# Design review: a minibinder for a Bacillaceae lactoylglutathione lyase family enzyme

Target sequence: MQVSVISVGVHDMDQALSFYSEKLGIEVGSKKYYPEIVELKSSVPIILFAVDRKTEIEYEKDSYVAVGLNVESANDTIKDLKAKGVDLIFEEPVPFPLGMMTAAKDPSGNVVEFLEFNN

Starting binder sequence: GLEKLKERLGFGDLLMLGRIMFNIYTEAQRKVKAEDPNKKPTLKDYKDEVRKYPKNIREDVFEHMKSEQFRKLMKKNGSSDSDFDDLQ

Structure prediction before any mutation:
């Protein structure tokens, strides 16, 4: 079996598109079924699908799946996302063996991680 | 440091070590911010979290904590170079 799609539940499709497309710069794919489902273009397609409620995830304590996004610079990503009012989990880059990272919550409370691979 | 880790560990092992470190960062940050939302973890705060792990994991995390990027993070938080002499 192989990963073919990542599906992310979002409580407000317009807020989700503002986050993933406008703020993160991810290209929108198909909007054929908007506002119920929207495709984001990625190496593995990301499907945003409408749900009724936000989630309340405590980072590294609750059970969840996090999308990890490759970035050129964790530090520049933090500066950009702070200016855009994004809910950051780490307000400074933190190191790990393969590089630097930060994390945020989308408007529905989903965790998104931003990974700079540079060592 | 990172070189010693990369000589012994594959890409998947380094990713897993990264997940452990994300937990360590989160736990230390949560502890200190409960006292003061603007407070940053010290090297001691991180070492206290690392010591909760099995020996093999602790050793590899401590080796990463010798890295240039981790030392830079800790110097921003007020740690000195001598604080790293007793990583165990």
């Amino acid at each position: 079996m192989q990963v073919s799609v990542i599906s992310v539940g979002v409580h407000d499709m317009d807020q989700a598109l503002s986050f993933y497309s406008e703020k993160l710069g991810i290209e929108v794919g198909s909007k054929k079924y908007y506002p119920e489902i929207v495709e984001l273009k990625s190496s593995v397609p990301i499907i945003l699908f409408a749900v009724d409620r936000k989630t309340e995830i405590e980072y590294e304590k609750d059970s969840y799946v996090a999308v990890g996004l490759n970035v050129e610079s964790a530090n520049d990503t933090i500066k950009d996302l702070k200016a855009k009012g994004v809910d950051l989990i780490f307000e400074e880059p933190v190191p790990f063996p393969l590089g630097m990272m930060t994390a945020a919550k989308d408007p529905s409370g989903n965790v998104v991680e931003f990974l700079e691979f540079n060592n | 440091g990172l070189e010693k880790l990369k000589e012994r560990l594959g890409f998947g092992d380094l990713l897993m070590l990264g997940r452990i470190m994300f937990n360590i960062y989160t736990e230390a940050q949560r502890k200190v911010k409960a006292e003061d939302p603007n407070k940053k973890p010290t090297l001691k705060d991180y070492k206290d979290e690392v010591r909760k792990y099995p020996k093999n994991i602790r050793e590899d995390v401590f080796e990463h904590m010798k890295s240039e990027q981790f030392r830079k993070l800790m110097k921003k938080n007020g740690s000195s170079d001598s604080d790293f002499d007793d990583l165990q």

The target was a catechol 2,3-dioxygenase-like lactoylglutathione lyase family enzyme from Bacillaceae, and the binder a helical protein of 88 residues. The target site lay mostly in loops. One stretch was largely hydrophobic, with Ile89, Phe90 and Val94 through Leu98 on either side of acidic Glu92. Another mixed charged Glu58, Glu60 and Lys61 with Tyr59 and Tyr64. Strands supplied Met100, Met101, Glu113, Leu115 and Phe117, and Asn119 ended the chain.

All structures and outcomes here are computed predictions, untested by experiment.

## 1. Valine in place of Leu14

This mutation shortened a side chain in helix 2 of the starting binder, which could not be placed reliably on the target. Predicted binding deteriorated. The variant's placement was also uncertain, so no contacts explained the loss, and leucine stayed.

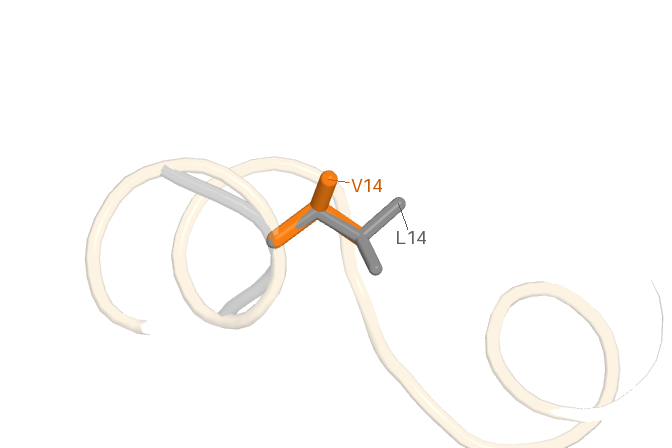
Valine (orange) in place of Leu14 (gray), with the old binder laid onto the new pose; target residues, blue in other close-ups, are too distant to draw. In every panel, a dashed line is a polar contact in that particular model; only those that persist from model to model count as bonds in the text.

## 2. Tyrosine in place of Phe11

A hydroxyl was added to a helix 2 ring whose partners were unknown. It rendered the modelled binder about as sticky as before. The binding geometry remained unresolved, and phenylalanine was retained.

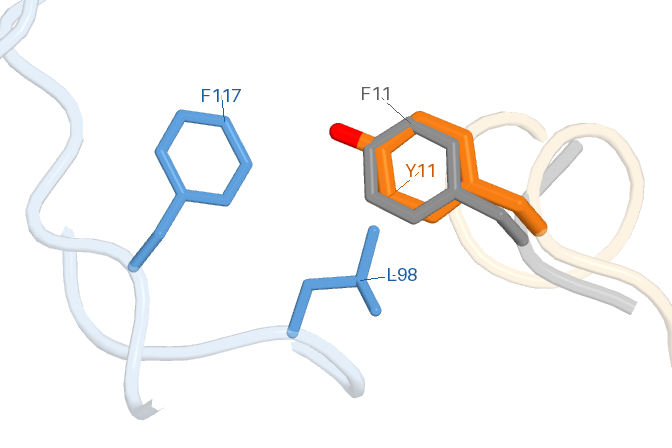
Tyrosine in place of Phe11, with target Leu98 and Phe117.

## 3. Leucine in place of Gln69

Binder Gln69, in helix 5, had no contacts that could be trusted. The mutation compromised predicted affinity and was dropped. Without a dependable complex, the cause was unclear.

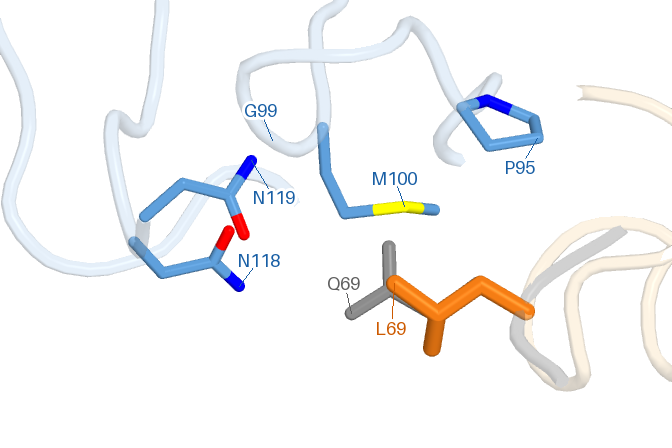
Leucine in place of Gln69, with target Pro95, Met100 and Asn119.

## 4. Histidine in place of Leu14

A polar ring replaced the helix 2 leucine, whose contacts were still undefined. The variant showed a predicted affinity loss, again with no reliable placement. Leucine stayed; its advantage over both valine and histidine suggested that shape and hydrophobicity mattered.

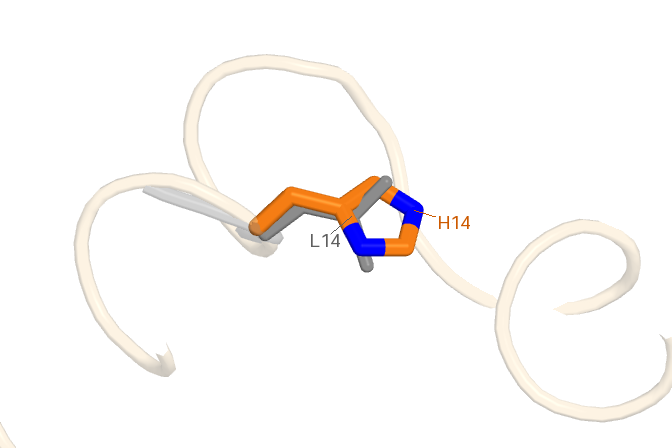
Histidine in place of Leu14, with the old binder laid onto the new pose and no target residue in range.

## 5. Phenylalanine in place of His64

Binder His64 sat in helix 4, with no established target partner. For predicted binding, the mutation was beneficial, and it was carried forward. The complex was now well defined, with the new ring against target Pro95, Phe96 and Pro97. These nonpolar rings probably suited phenylalanine better than histidine, whose nitrogens are costly to bury without hydrogen bonds.

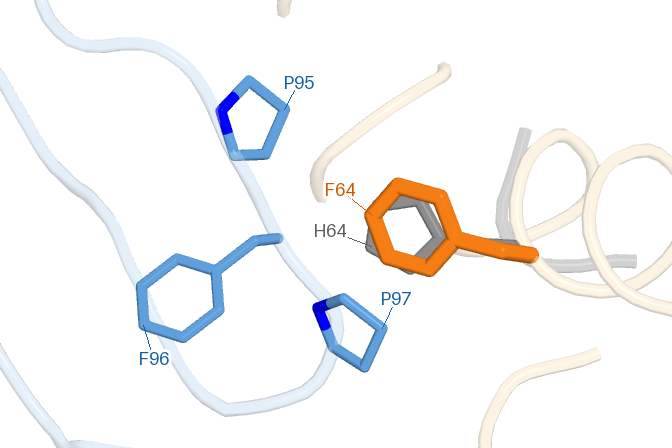
Phenylalanine in place of His64, with target Pro95, Phe96 and Pro97.

## 6. Aspartate in place of Gln69

In the best design so far, Gln69 touched target Pro95 and hydrogen-bonded to the Phe96 backbone. Introducing aspartate increased predicted affinity, and it was kept.

Aspartate gave up that bond and lay against target Pro95 and Met100. Binder Arg19 traded a salt bridge with target Glu60 for a hydrogen bond to Tyr64, binder Phe22 moved from target Phe96 to Tyr59 and Ile89, and binder Arg30 lost its bridge to target Glu58. The benefit may have come from this resettling of helix 2.

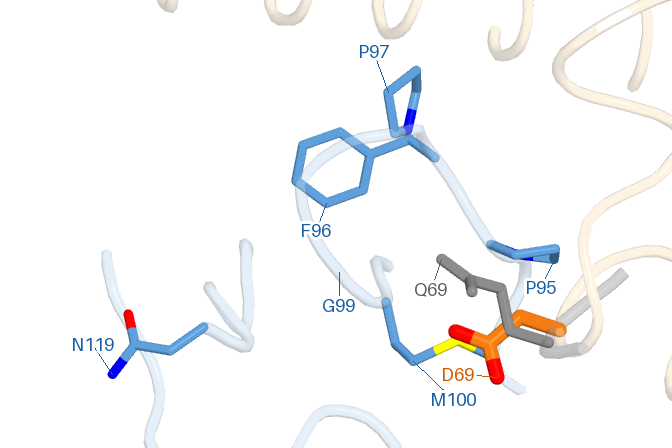
Aspartate in place of Gln69, with target Pro95, Phe96 and Met100.

## 7. Valine in place of Gln29

From helix 2, Gln29 hydrogen-bonded to the backbone of target Ile89. Relative to the best design so far, computed binding weakened, and glutamine stayed. Valine, unable to form that side-chain bond, found no lasting contact. Binder Arg19 and Phe22 slipped back to target Glu60 and Phe96, suggesting that glutamine had helped position the helix.

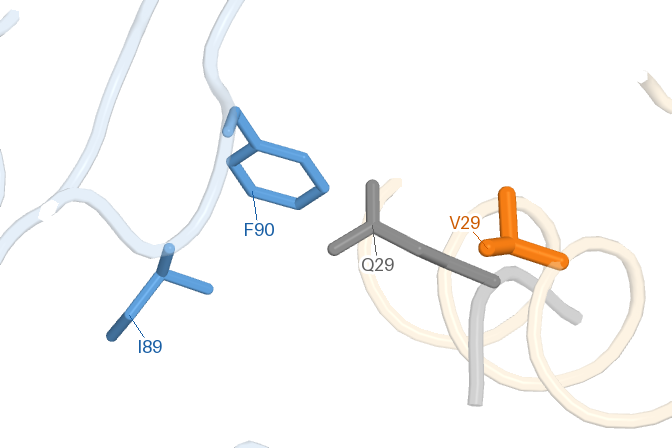
Valine in place of Gln29, with target Ile89 and Phe90.

## 8. Histidine in place of Asn77

Binder Asn77, in helix 5, had no consistent target contact. The mutation left predicted affinity about the same and was not adopted. Histidine touched and hydrogen-bonded to target Glu92, perhaps gaining little more than it cost to displace water.

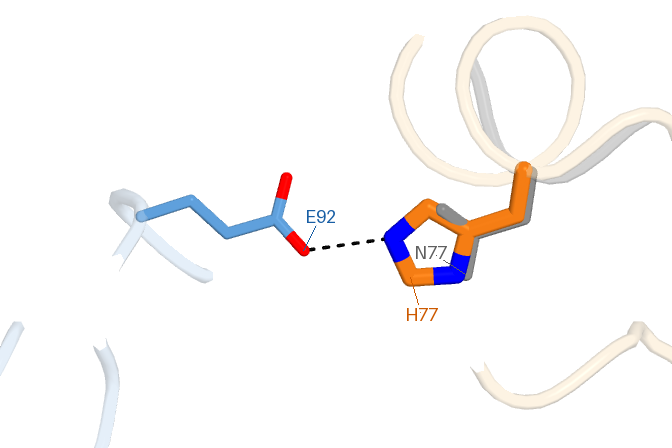
Histidine in place of Asn77, with target Glu92.

## 9. Alanine in place of Asp48

This mutation removed a helix 3 charge that did not engage the target. The result was approximate parity in predicted affinity, and aspartate remained. Alanine found no partner either, consistent with a position outside the interface.

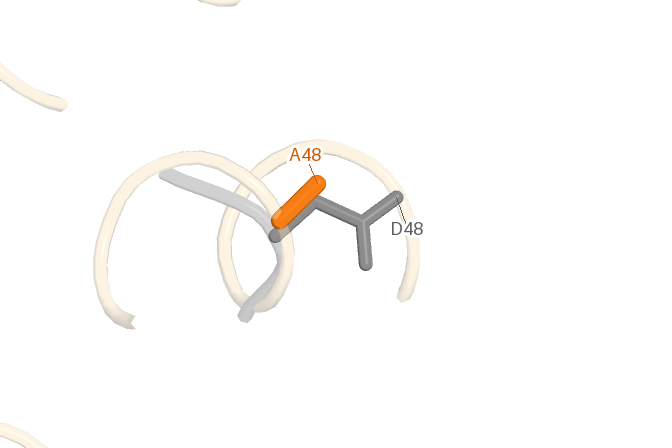
Alanine in place of Asp48, with no target residue near enough to draw.

## 10. Leucine in place of Gln29

A nonpolar side chain of similar size replaced the glutamine bonded to target Ile89. This was detrimental to modelled binding and was discarded. Leucine made no persistent contact, and binder Arg19 and Phe22 shifted as they had with valine, while binder Asn23 gained a bond to the target's Glu60 backbone. Both replacements pointed to a need for glutamine's hydrogen-bonding amide.

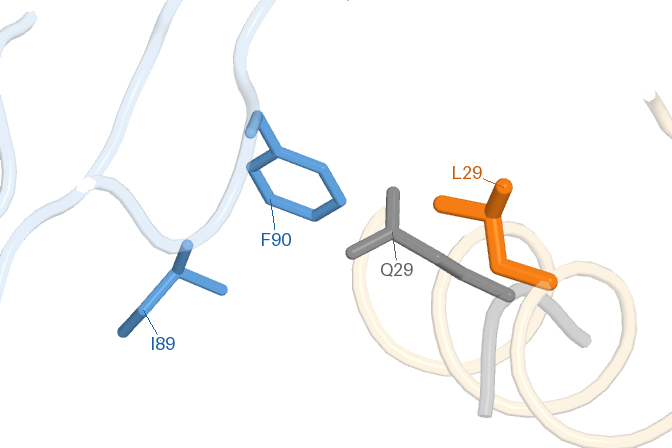
Leucine in place of Gln29, with target Ile89 and Phe90.

## 11. Phenylalanine in place of Leu2

Binder Leu2, in helix 1, rested against target Pro97. Introducing phenylalanine sharply decreased predicted affinity, so leucine stayed. The ring still reached that proline, but binder Arg19 lost target Tyr64, and binder Phe22 left target Tyr59 and Ile89. The extra bulk may have altered how the helices sat.

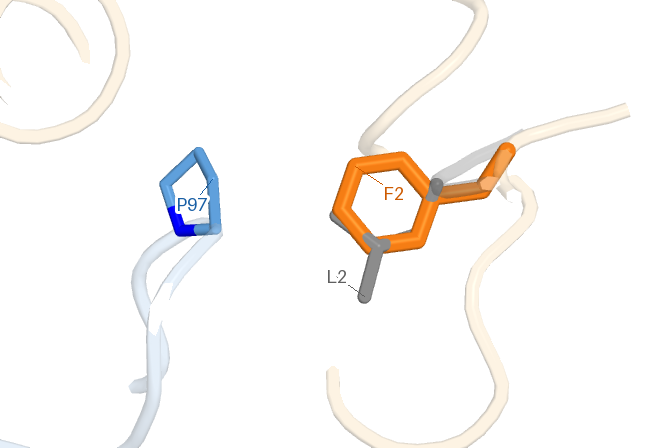
Phenylalanine in place of Leu2, with target Pro97.

## 12. Phenylalanine in place of Leu2 and Leu17, serine in place of Asn23

Both binder leucines, in helices 1 and 2, touched target Pro97, while Asn23 in helix 2 met target Glu60. Predicted binding deteriorated greatly, and the set was rejected. The binder could no longer be placed with confidence. Crowding near the proline was plausible, but the Leu2 mutation had been very damaging alone, leaving the others' effects unknown.

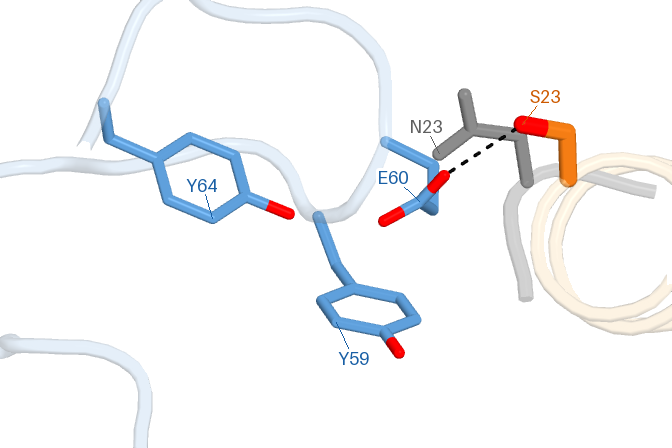
Serine in place of Asn23, with target Tyr59, Glu60 and Tyr64.

## 13. Leucine in place of Phe70

Binder Phe70, in helix 5, only grazed target Pro95. Leucine rendered the modelled binder far less sticky and was dropped. No dependable complex remained. So slight a contact could hardly explain this; the ring may have supported the binder's own fold.

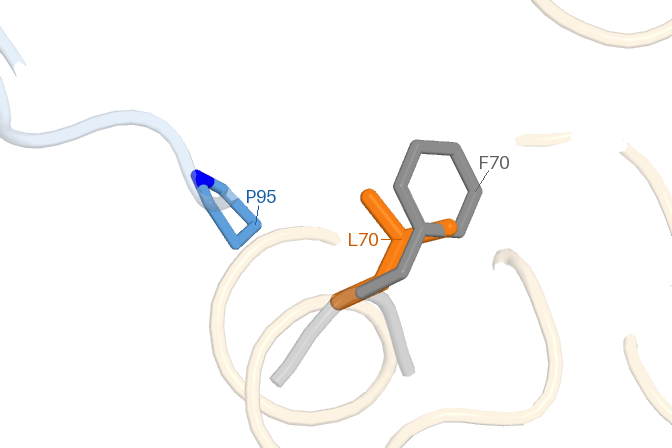
Leucine in place of Phe70, with target Pro95.

## 14. Alanine in place of Thr26

Binder Thr26, in helix 2, lay against target Tyr59 and Phe90. The mutation boosted predicted affinity and was carried forward.

Alanine kept both partners and added target Glu60. Binder Arg19 gained contact with target Tyr59, and binder Lys6 bonded to the target's Asn119 backbone. Binder Phe22 exchanged target Ile89 and Phe90 for Phe96, while binder Phe11 lost target Phe117. Small and favorable to helices, alanine probably allowed a closer fit.

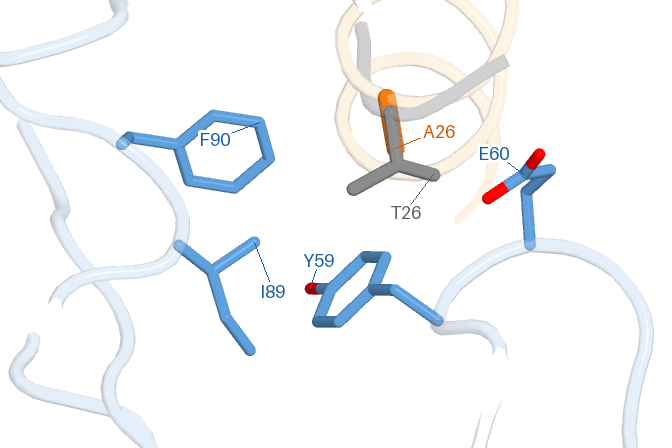
Alanine in place of Thr26, with target Tyr59, Glu60 and Phe90.

## 15. Glutamate in place of Lys4

This mutation reversed a helix 1 charge with no regular target partner. Computed affinity stayed roughly level, and lysine was retained. Glutamate likewise stayed off the target. Binder Glu27 came near the like-charged target Glu60 without an evident net penalty.

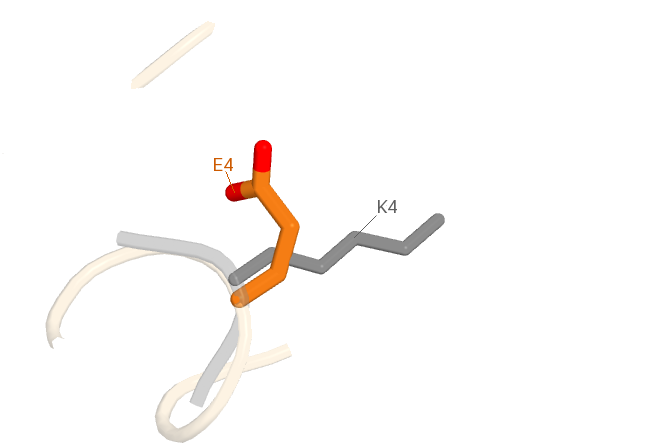
Glutamate in place of Lys4, with no target residue close enough to show.

## 16. Alanine in place of Arg19, histidine in place of Ala26, tryptophan in place of Phe64

Binder Arg19 hydrogen-bonded to target Tyr59 and Tyr64 and formed a salt bridge with Glu113. Binder Ala26 touched target Tyr59, Glu60 and Phe90, and binder Phe64 covered target Pro95 through Pro97. Together the mutations were highly detrimental to predicted binding, and none was kept.

Alanine lost all of arginine's contacts, histidine lost target Glu60, and tryptophan kept phenylalanine's partners. The missing polar network was a likely contributor, but no mutation was tested alone.

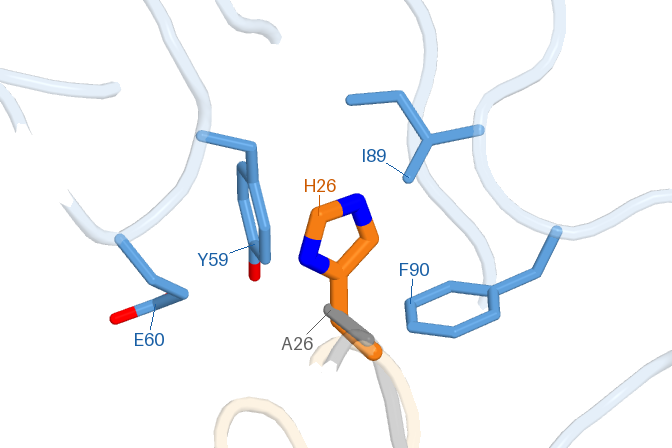
Histidine in place of Ala26, with target Tyr59, Glu60 and Phe90.

## 17. Tyrosine in place of Arg30

From helix 2, Arg30 formed salt bridges with target Glu58 and Glu60. Introducing tyrosine decreased predicted affinity, and arginine stayed. The ring touched target Glu58, Tyr59 and Lys61 and bonded to the Tyr59 backbone, while binder Arg19 turned from target Tyr64 to Glu60. Neutral contacts apparently could not replace a positive charge beside this acidic loop.

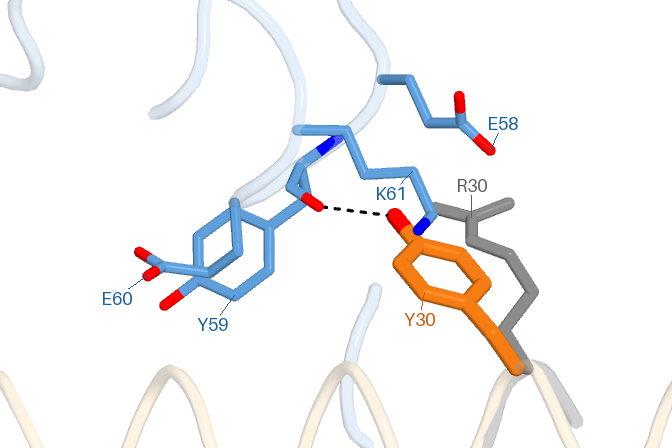
Tyrosine in place of Arg30, with target Glu58, Tyr59, Glu60 and Lys61.

## 18. Aspartate in place of Asn56, proline in place of Glu68, histidine in place of Asn77

Neither Asn56 in helix 4 nor Glu68 and Asn77 in helix 5 held a lasting target contact. Predicted binding improved, and all three mutations were kept.

Histidine again bonded to target Glu92, which binder Leu73 now also touched. Aspartate and proline stayed off the target but may have influenced the binder's shape. Histidine alone had been neutral in an earlier design, so no single mutation could be credited.

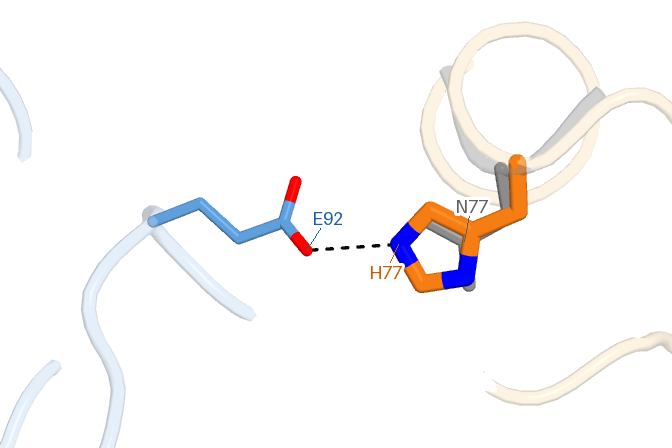
Histidine in place of Asn77, with target Glu92.

## What the predictions favor

The best design overall came from trial 18, with a confidently modelled interface and far better predicted binding than the start. It carried Ala26, Asp56, Phe64, Pro68, Asp69 and His77.

Final binder sequence: GLEKLKERLGFGDLLMLGRIMFNIYAEAQRKVKAEDPNKKPTLKDYKDEVRKYPKDIREDVFEFMKSPDFRKLMKKHGSSDSDFDDLQ

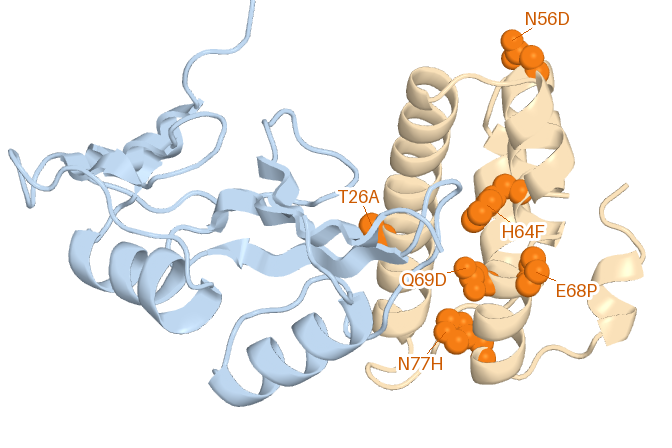
The final complex, with the target pale blue, the binder pale orange and side chains that differ from the start as orange spheres.

The predictions favor nonpolar cover for target Pro95 through Leu98: phenylalanine at binder positions 64 and 70, leucine at 2 and 14, and an aromatic ring at 11. Binder Leu15, Phe22 and Tyr25 extend the hydrophobic face, though they were never varied. Aspartate is preferred to glutamine or leucine at 69.

Along helix 2, they favor a small residue at 26, glutamine at 29 for the target's Ile89 backbone, and arginine at 30 for target Glu58 and Glu60. Arginine at 19, reaching target Tyr64 and Glu113, probably matters too. Binder Asp56, Pro68 and His77 are supported only as a group.

They argue against extra bulk at binder position 2, losing the ring at 70, nonpolar residues at 29, and trading the charge at 30 for an aromatic ring.